Fitting an antibody Fv to a DUF1272 domain-containing protein

How does a binder hold a surface where opposite charges sit beside greasy side chains? This site on a bacterial DUF1272 domain-containing protein centres on a short helix bearing lysine, aspartates, tyrosine and valines, flanked by loops with further charges. Covering nonpolar atoms is generally favourable, but covering a charge strips away water that a polar partner must replace.

Target sequence: MKKKISLQLLTQIGMLEIRPTCEHCNKALPYNSKEAMICTFECTFCKDCVDYVLQLVCPNCGGDFQPRPIRPSHLLSKYPVSAKTVYKPVNVEAHLKSINKT

Starting Fv: VH: EVQLVQSGAEVKKPGSSVKVSCKASGGNFREGHTSWVRQAPGQGLEWMGVIILTTDFINYAQKFQGRVTITADESTSTAYMELSSLRSEDTAVYYCARPIRGGTTTRYWGQGTLVTVSS VL: NFMLTQPHSVSESPGKTVTISCTRSSGDIDSDRLQWYQQRPGSAPTTVIYEGDKRFSGVPDRFSGSIDSSSNSASLTISGLKTEDEADYYCQSLDHSTRTHVFGGGTKLTVL

Modelled complex:
């Protein structure tokens, strides 16, 4: 029992979460998408949102974005993509105002 | 494979408007942006604007702000560019462009629509 | 906002190598949002290089792209020049501050 709980906690902490959709526009971002972008806390957006909506700045942490690495397909059965969809459209005016202050 | 077919050539008088259509086939029309680019005779490519349906984002080059309107109709998979208050300097070939499927990089170009503005 | 500056024309003989530059006037050049287009006379443009150095399927590997951060420029290099490469070439990038695209002025390549 203790080992099982500890392993689950370690697995949750140490694994990149592959989210299946863009947080702003809900566009599908499958595991092999070349347009999925992530911030340092793994908030996930499509490249069009990063480029045209977010001006390269994460609305949640204020950091930059990098392309999401592609998990090798043979590992997907053991380490599947996240079942959780995050849909949290950005207040674009407020976001752009906040990045223009600095 | 995505194909973009534009409306035919038009001859317009100064002060009028033109509306060019761009019908996409193949792919998911909603999940890509559509850009408009023009080219005057003997001149370079000039970006006019973009529409992104998923984000309700539309933006125009400053030069065309106030004269250009870009729209799209999802039910027909067709983008439109309307340029008003036409001048002779607006004589150009007008192109629509869309990205590769699953990406953002421009891949597909319409055949171009010649708009001639003459008195 | 920024400009992308290209030479107006370049020329070279068949079989040789040519390099076309694209220099950004302000802000750092952004390889992830830099494209090169080829346009033959009377035709729509086609994309030959994307994201600074990547080719689409069907583009010959004698076309290559590169970024030089120290000169704030991109380059399109065409080796083994063929007469069919005679065209106009444009670079393009996104201006994030205005959320608009910028084209370079274009370069006419002549193959002698």

Nothing here is measured: the structures and the outcomes are all computed predictions. Binder residues carry H: for the heavy chain or L: for the light chain, and target residues have no prefix. Numbering is sequential along each chain. Each design is built on, and compared with, the best one so far, called the template.

1. Q: Will H:Phe57Tyr let the binder engage the target more strongly? A: No, less strongly, according to the prediction. In the template, H:Phe57 of CDR-H2 rests against the target's Tyr52. The replacement adds only a hydroxyl, yet the design cannot be placed reliably on the target. The spot may have little tolerance for extra bulk or polarity.

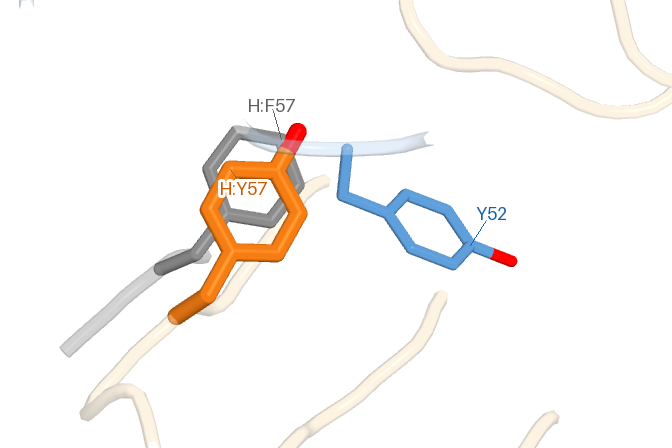
H:Phe57Tyr beside target Tyr52, with the old side chain in gray, the new one in orange and the target's residues in blue. Throughout, dashed lines are the polar contacts of just the one model drawn; the text counts only contacts that most of the models share.

2. Q: Is H:Val50Phe likely to hurt the interaction? A: Yes, it is predicted to hurt. H:Val50 in CDR-H2 only grazes Tyr52, whereas phenylalanine packs against it. Hydrogen bonds form elsewhere, to Asp51 and the Val53 backbone, but those from H:His33 to Asp48 and from the L:Asp32 backbone to Lys47 disappear, and H:Glu31 comes near the like-charged Glu35. The larger ring seems to gain its contact by unsettling its neighbours.

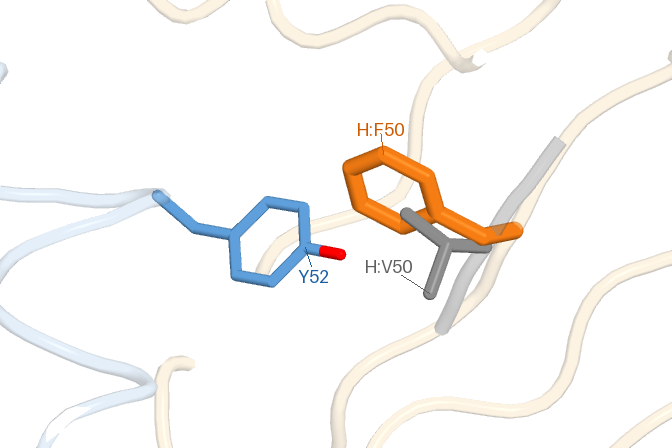
H:Val50Phe with target Tyr52.

3. Q: Is this binder improved by L:Ser97Gly? A: It appears not; predicted binding is about the same. L:Ser97 in CDR-L3 hardly reaches Gln55, while glycine makes a backbone hydrogen bond to it. Meanwhile H:Thr104 loses its packing against Asp48, as does L:His96 against Asp51. The changes may cancel, and the template keeps serine.

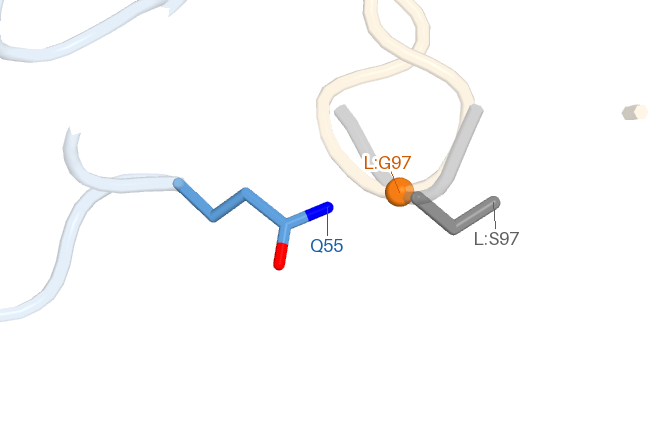
L:Ser97Gly with target Gln55.

4. Q: Does the H:Phe57Trp design show enhanced affinity over the template? A: No, predicted affinity is diminished. The phenyl ring that lies against Tyr52 becomes a larger indole, and no dependable bound arrangement emerges. Together with the tyrosine result, this suggests that being aromatic is not enough here, and that size and shape matter.

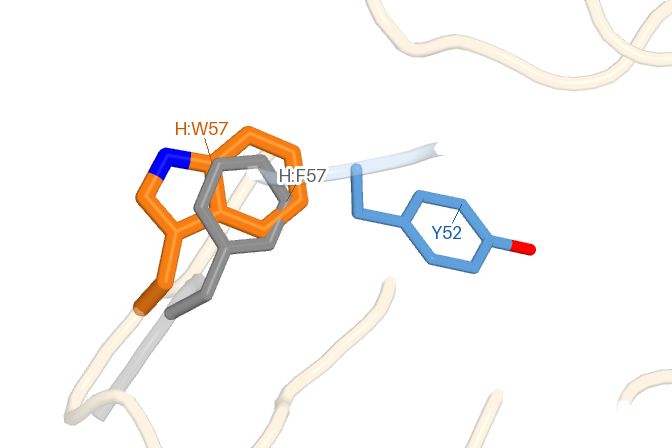
H:Phe57Trp with target Tyr52.

5. Q: Is the H:Glu31Phe design a stronger binder? A: No, it is predicted to be far weaker. H:Glu31 in CDR-H1 lies against Lys27 and makes a backbone hydrogen bond to it. With phenylalanine, the docking becomes uncertain. A backbone bond could in principle survive the replacement, so the likelier trouble is a bulky nonpolar ring where an acid suits the nearby lysine and water.

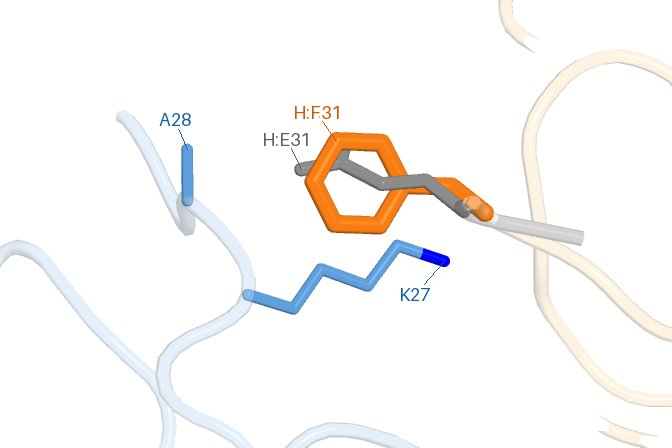
H:Glu31Phe laid onto the template's pose, with target Lys27 and Ala28.

6. Q: What is the effect of L:Arg33Leu with L:His96Ile on binding? A: Strongly negative, as modelled. L:Arg33 in CDR-L1 forms a salt bridge with Asp51, although it also sits near the positive Lys47. L:His96 in CDR-L3 contacts Asp51 and Leu56 and has a backbone hydrogen bond to Gln55. The new design has no trustworthy placement. Surrounding Asp51 with hydrocarbon is a plausible cause, but the two replacements cannot be judged separately.

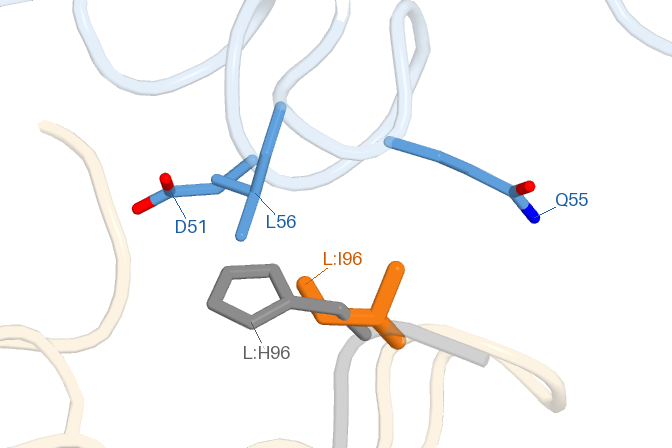
L:His96Ile with target Asp51, Gln55 and Leu56.

7. Q: Will H:Thr104Lys let the binder engage the target more strongly? A: No, much less strongly in the prediction. H:Thr104 in CDR-H3 sits against Lys47 and Asp48. A lysine could conceivably pair with the acid, but the complex is left without a well-defined geometry. The long, positive side chain may crowd this spot or repel Lys47.

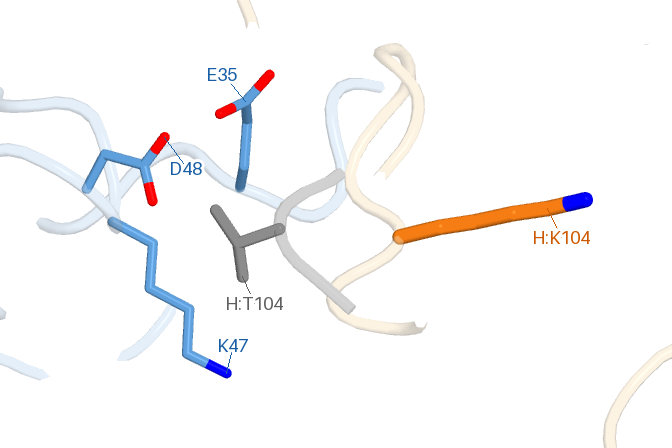
H:Thr104Lys laid onto the template's pose, with target Glu35, Lys47 and Asp48.

8. Q: Could you say whether L:Arg99Glu is likely to hurt the interaction? A: Yes, it is expected to hurt badly. L:Arg99 in CDR-L3 lies along Tyr52 and hydrogen-bonds to its backbone. Glutamate is shorter, opposite in charge and unable to donate a hydrogen bond to a backbone carbonyl. That may explain the loss, though the new contacts are too uncertain to describe.

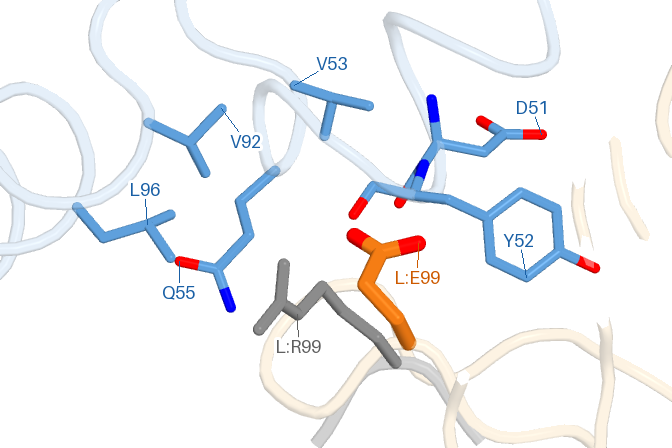
L:Arg99Glu laid onto the template's pose, with target residues including Asp51, Tyr52, Val53 and Gln55.

9. Q: Is this binder improved by H:Phe57Ile with L:Arg33Thr? A: It appears not; computed binding worsens. H:Ile57 only brushes Tyr52 and Val53, where the ring packs against Tyr52. L:Thr33 makes no lasting contact, so the salt bridge to Asp51 goes. Lys47 also loses its bonds with L:Asp32 and L:Glu51, and H:Thr104 leaves Asp48. Both packing and charge pairing suffer, and either replacement could be responsible.

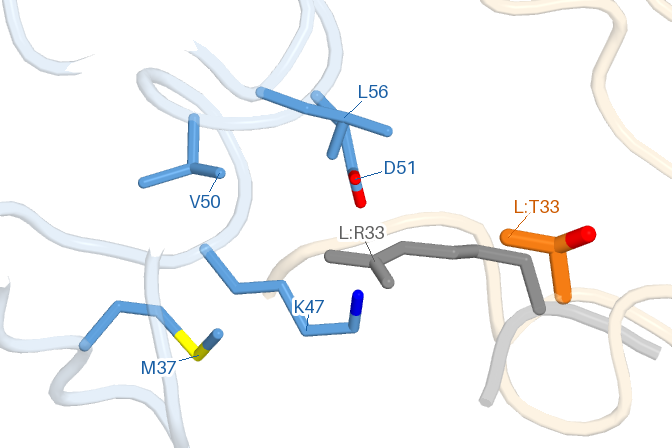
L:Arg33Thr with target Met37, Lys47, Val50, Asp51 and Leu56.

10. Q: Does the design with H:Gly102Ala and L:Asp32Asn show enhanced affinity over the template? A: No, modelled affinity is greatly diminished. H:Gly102 in CDR-H3 skims Lys34 and Glu35, and L:Asp32 in CDR-L1 bonds through its backbone to Lys47. Small as the replacements are, the design finds no convincing fit. Alanine may restrict the loop, or the lost negative charge may matter near Lys47; this pair cannot tell us which.

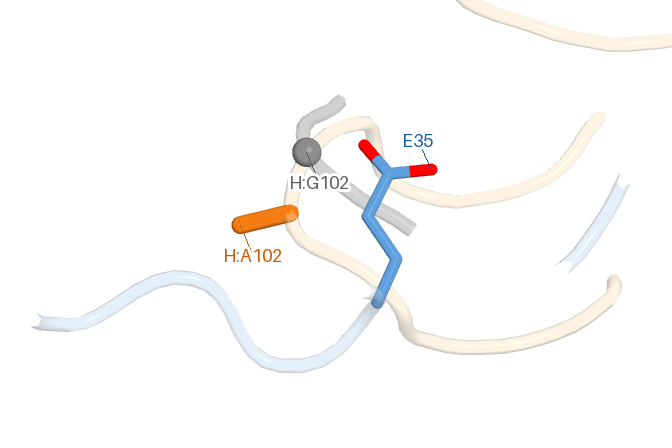
H:Gly102Ala with target Glu35.

11. Q: Is the design with H:Thr55Ile and H:Gly103Leu a stronger binder? A: Yes, it is predicted to be stronger. In CDR-H2, H:Thr55 contacts His24 and Val53, while isoleucine lies against Cys25, Asp48 and Val53. In CDR-H3, H:Gly103 scarcely meets Glu35, while leucine packs against Lys34, whose side chain has a long hydrocarbon stem. The added nonpolar contact apparently outweighs losing the H:His33 hydrogen bond to Asp48 and some packing by H:Thr54 and H:Thr104. Neither replacement can take sole credit, and both enter the template.

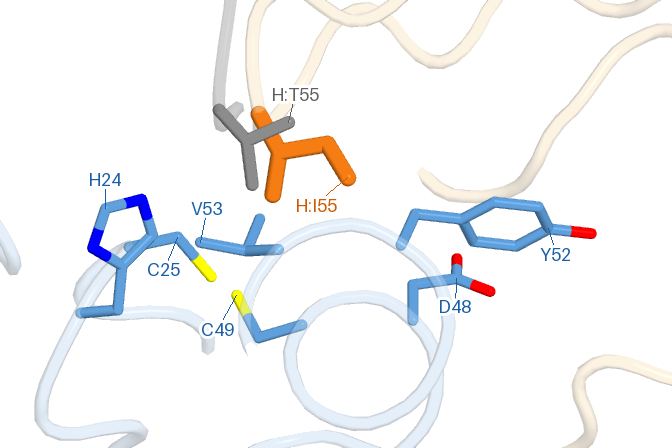
H:Thr55Ile with target His24, Cys25, Asp48, Cys49, Tyr52 and Val53.

12. Q: What is the predicted effect of H:Ile55Leu with H:Phe57Leu on binding? A: Negative. H:Leu55 keeps the isoleucine's partners and adds Cys49, and H:Leu57 still meets Tyr52. H:Thr104 regains Asp48, but L:His96 loses its backbone hydrogen bond to Gln55. These contacts do not clearly explain the decline; one or both leucines may simply fit less snugly.

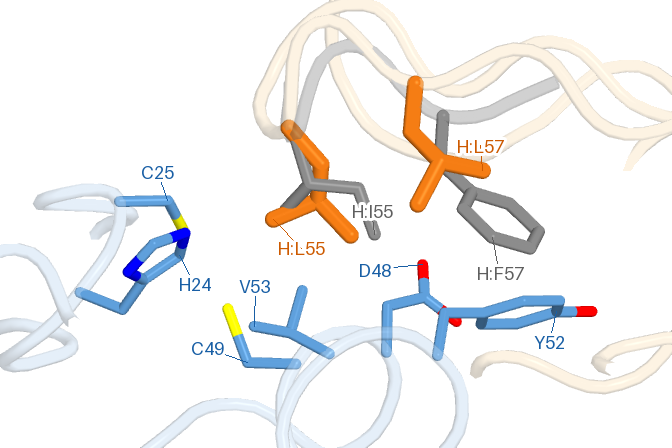
H:Ile55Leu and H:Phe57Leu with target residues including Cys25, Asp48, Cys49, Tyr52 and Val53.

13. Q: Will H:Glu31Thr with H:Thr104Ile let the binder engage the target more strongly? A: No, far less strongly, as computed. In this template H:Glu31 has no persistent contact, and H:Thr104 rests against Lys47. Neither new side chain can be located with confidence. Losing a negative charge, or a hydroxyl among charged target residues, may be costly, but the cause is unresolved.

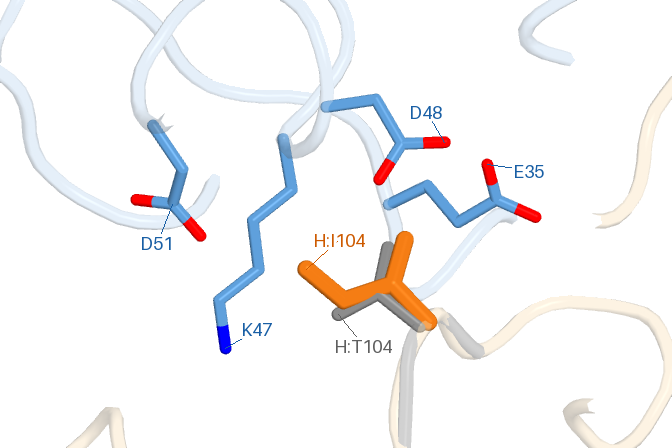
H:Thr104Ile with target Glu35, Lys47, Asp48 and Asp51.

14. Q: Is H:Arg101Asp likely to hurt the interaction? A: No, it is actually predicted to help. Neither residue makes steady contact with the target from this CDR-H3 position. Elsewhere, H:Ile55 trades Val53 for Tyr52, and L:Ser97 loses a backbone hydrogen bond to Gln55, which hardly accounts for a gain. The charge reversal may suit the target's lysines at a distance, or alter the loop's shape. H:Asp101 joins the template.

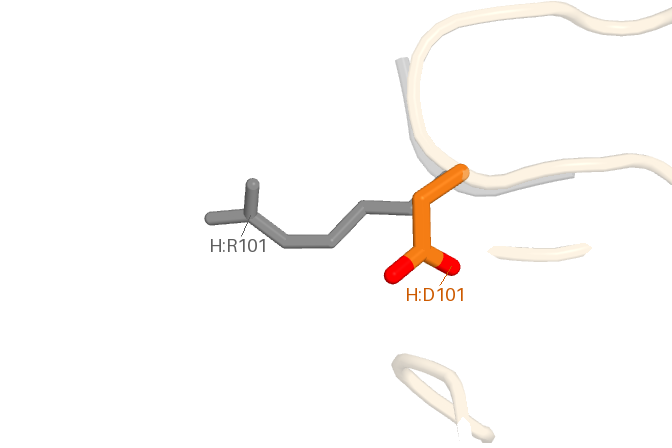
H:Arg101Asp, with no target residue near enough to be drawn.

15. Q: Is this binder improved by H:Gly102Asn? A: It appears not; predicted binding worsens. Asparagine, like glycine, makes only glancing contact with Lys34 and Glu35, so the contacts offer no explanation. Glycine allows backbone shapes that other residues find harder to adopt, and CDR-H3 may need that freedom. The earlier design containing H:Ala102 is consistent with this reading.

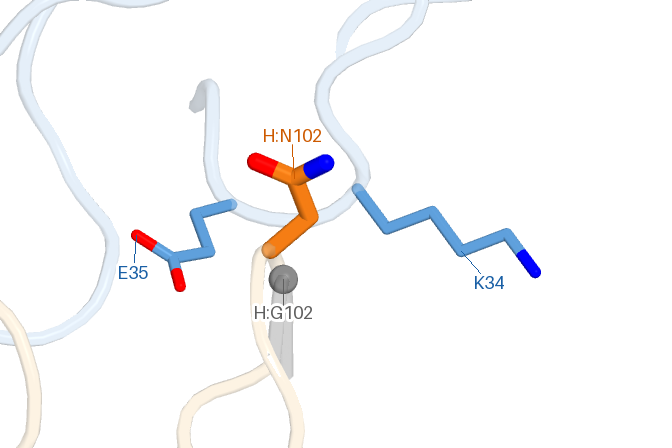
H:Gly102Asn with target Lys34 and Glu35.

16. Q: Does the design with L:His96Ile and L:Arg99His show enhanced affinity over the template? A: No, computed affinity is diminished. L:Ile96 packs against Asp51, Gln55 and Leu56, but lacks the histidine's hydrogen bond to Asp51 and backbone bond to Gln55. L:His99 still touches Tyr52 without bonding to its backbone. Packing also shifts elsewhere, with H:Ile55 moving from Asp48 and Tyr52 to Val53. For this pair, packing seems a poor substitute for hydrogen bonds.

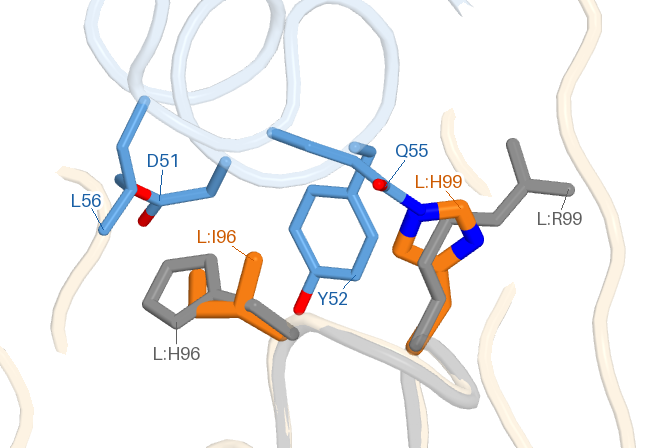
L:His96Ile and L:Arg99His with target Asp51, Tyr52, Gln55 and Leu56.

17. Q: Is the H:Thr54Asn design a stronger binder? A: Yes, stronger in the prediction. In CDR-H2, H:Thr54 lightly touches Cys25 and Asp48, and asparagine touches Cys25 and Lys27 just as lightly. Its neighbour H:Ile55, however, gains Cys49 and Val53, and L:Ser97 recovers its backbone hydrogen bond to Gln55, while H:Ile52 leaves Asp48. The benefit may be indirect, through better seating of the loop. The replacement is kept.

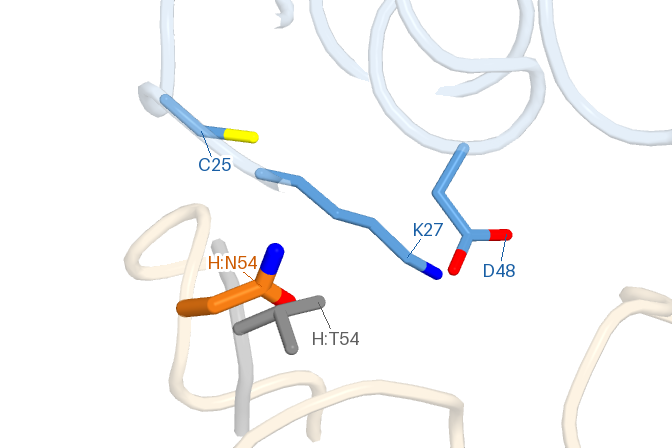
H:Thr54Asn with target Cys25, Lys27 and Asp48.

The best design overall carries H:Thr54Asn, H:Thr55Ile, H:Arg101Asp and H:Gly103Leu. It is predicted to bind far better than the starting Fv, and its interface is modelled with confidence.

Final Fv: VH: EVQLVQSGAEVKKPGSSVKVSCKASGGNFREGHTSWVRQAPGQGLEWMGVIILNIDFINYAQKFQGRVTITADESTSTAYMELSSLRSEDTAVYYCARPIDGLTTTRYWGQGTLVTVSS VL: NFMLTQPHSVSESPGKTVTISCTRSSGDIDSDRLQWYQQRPGSAPTTVIYEGDKRFSGVPDRFSGSIDSSSNSASLTISGLKTEDEADYYCQSLDHSTRTHVFGGGTKLTVL

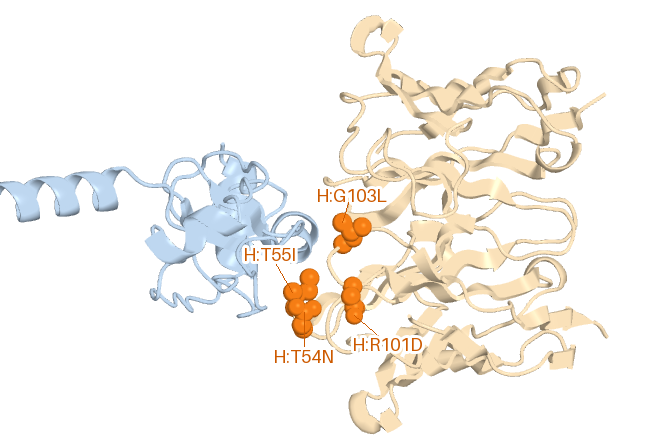
The whole final complex, with the target in pale blue, the binder in pale orange and the side chains that differ from the start as orange spheres.

What, then, does this target want? The predictions favor well-fitted nonpolar side chains around Tyr52: H:Ile52, H:Phe57, L:Leu94 and H:Ile55, which also reaches Cys25, Asp48, Cys49 and Val53. H:Leu103 adds packing against Lys34, though its benefit is seen only together with H:Ile55.

They also favor polar partners from the light chain. L:Arg33 pairs with Asp51, L:Glu51 and the L:Asp32 backbone meet Lys47, L:Arg99 and L:His101 hydrogen-bond to Tyr52, and L:His96 and L:Ser97 make backbone bonds to Gln55. In the heavy chain, the preferences are the acidic H:Glu31 and H:Asp101, the small polar H:Asn54 and H:Thr104, and the flexible H:Gly102, even though several of these make little or no contact.

The predictions argue against larger rings in place of H:Phe57, phenylalanine in place of H:Val50 or H:Glu31, a lysine beside Lys47, a side chain at H:Gly102, and replacements that take polar partners away from Asp51 or the Tyr52 backbone.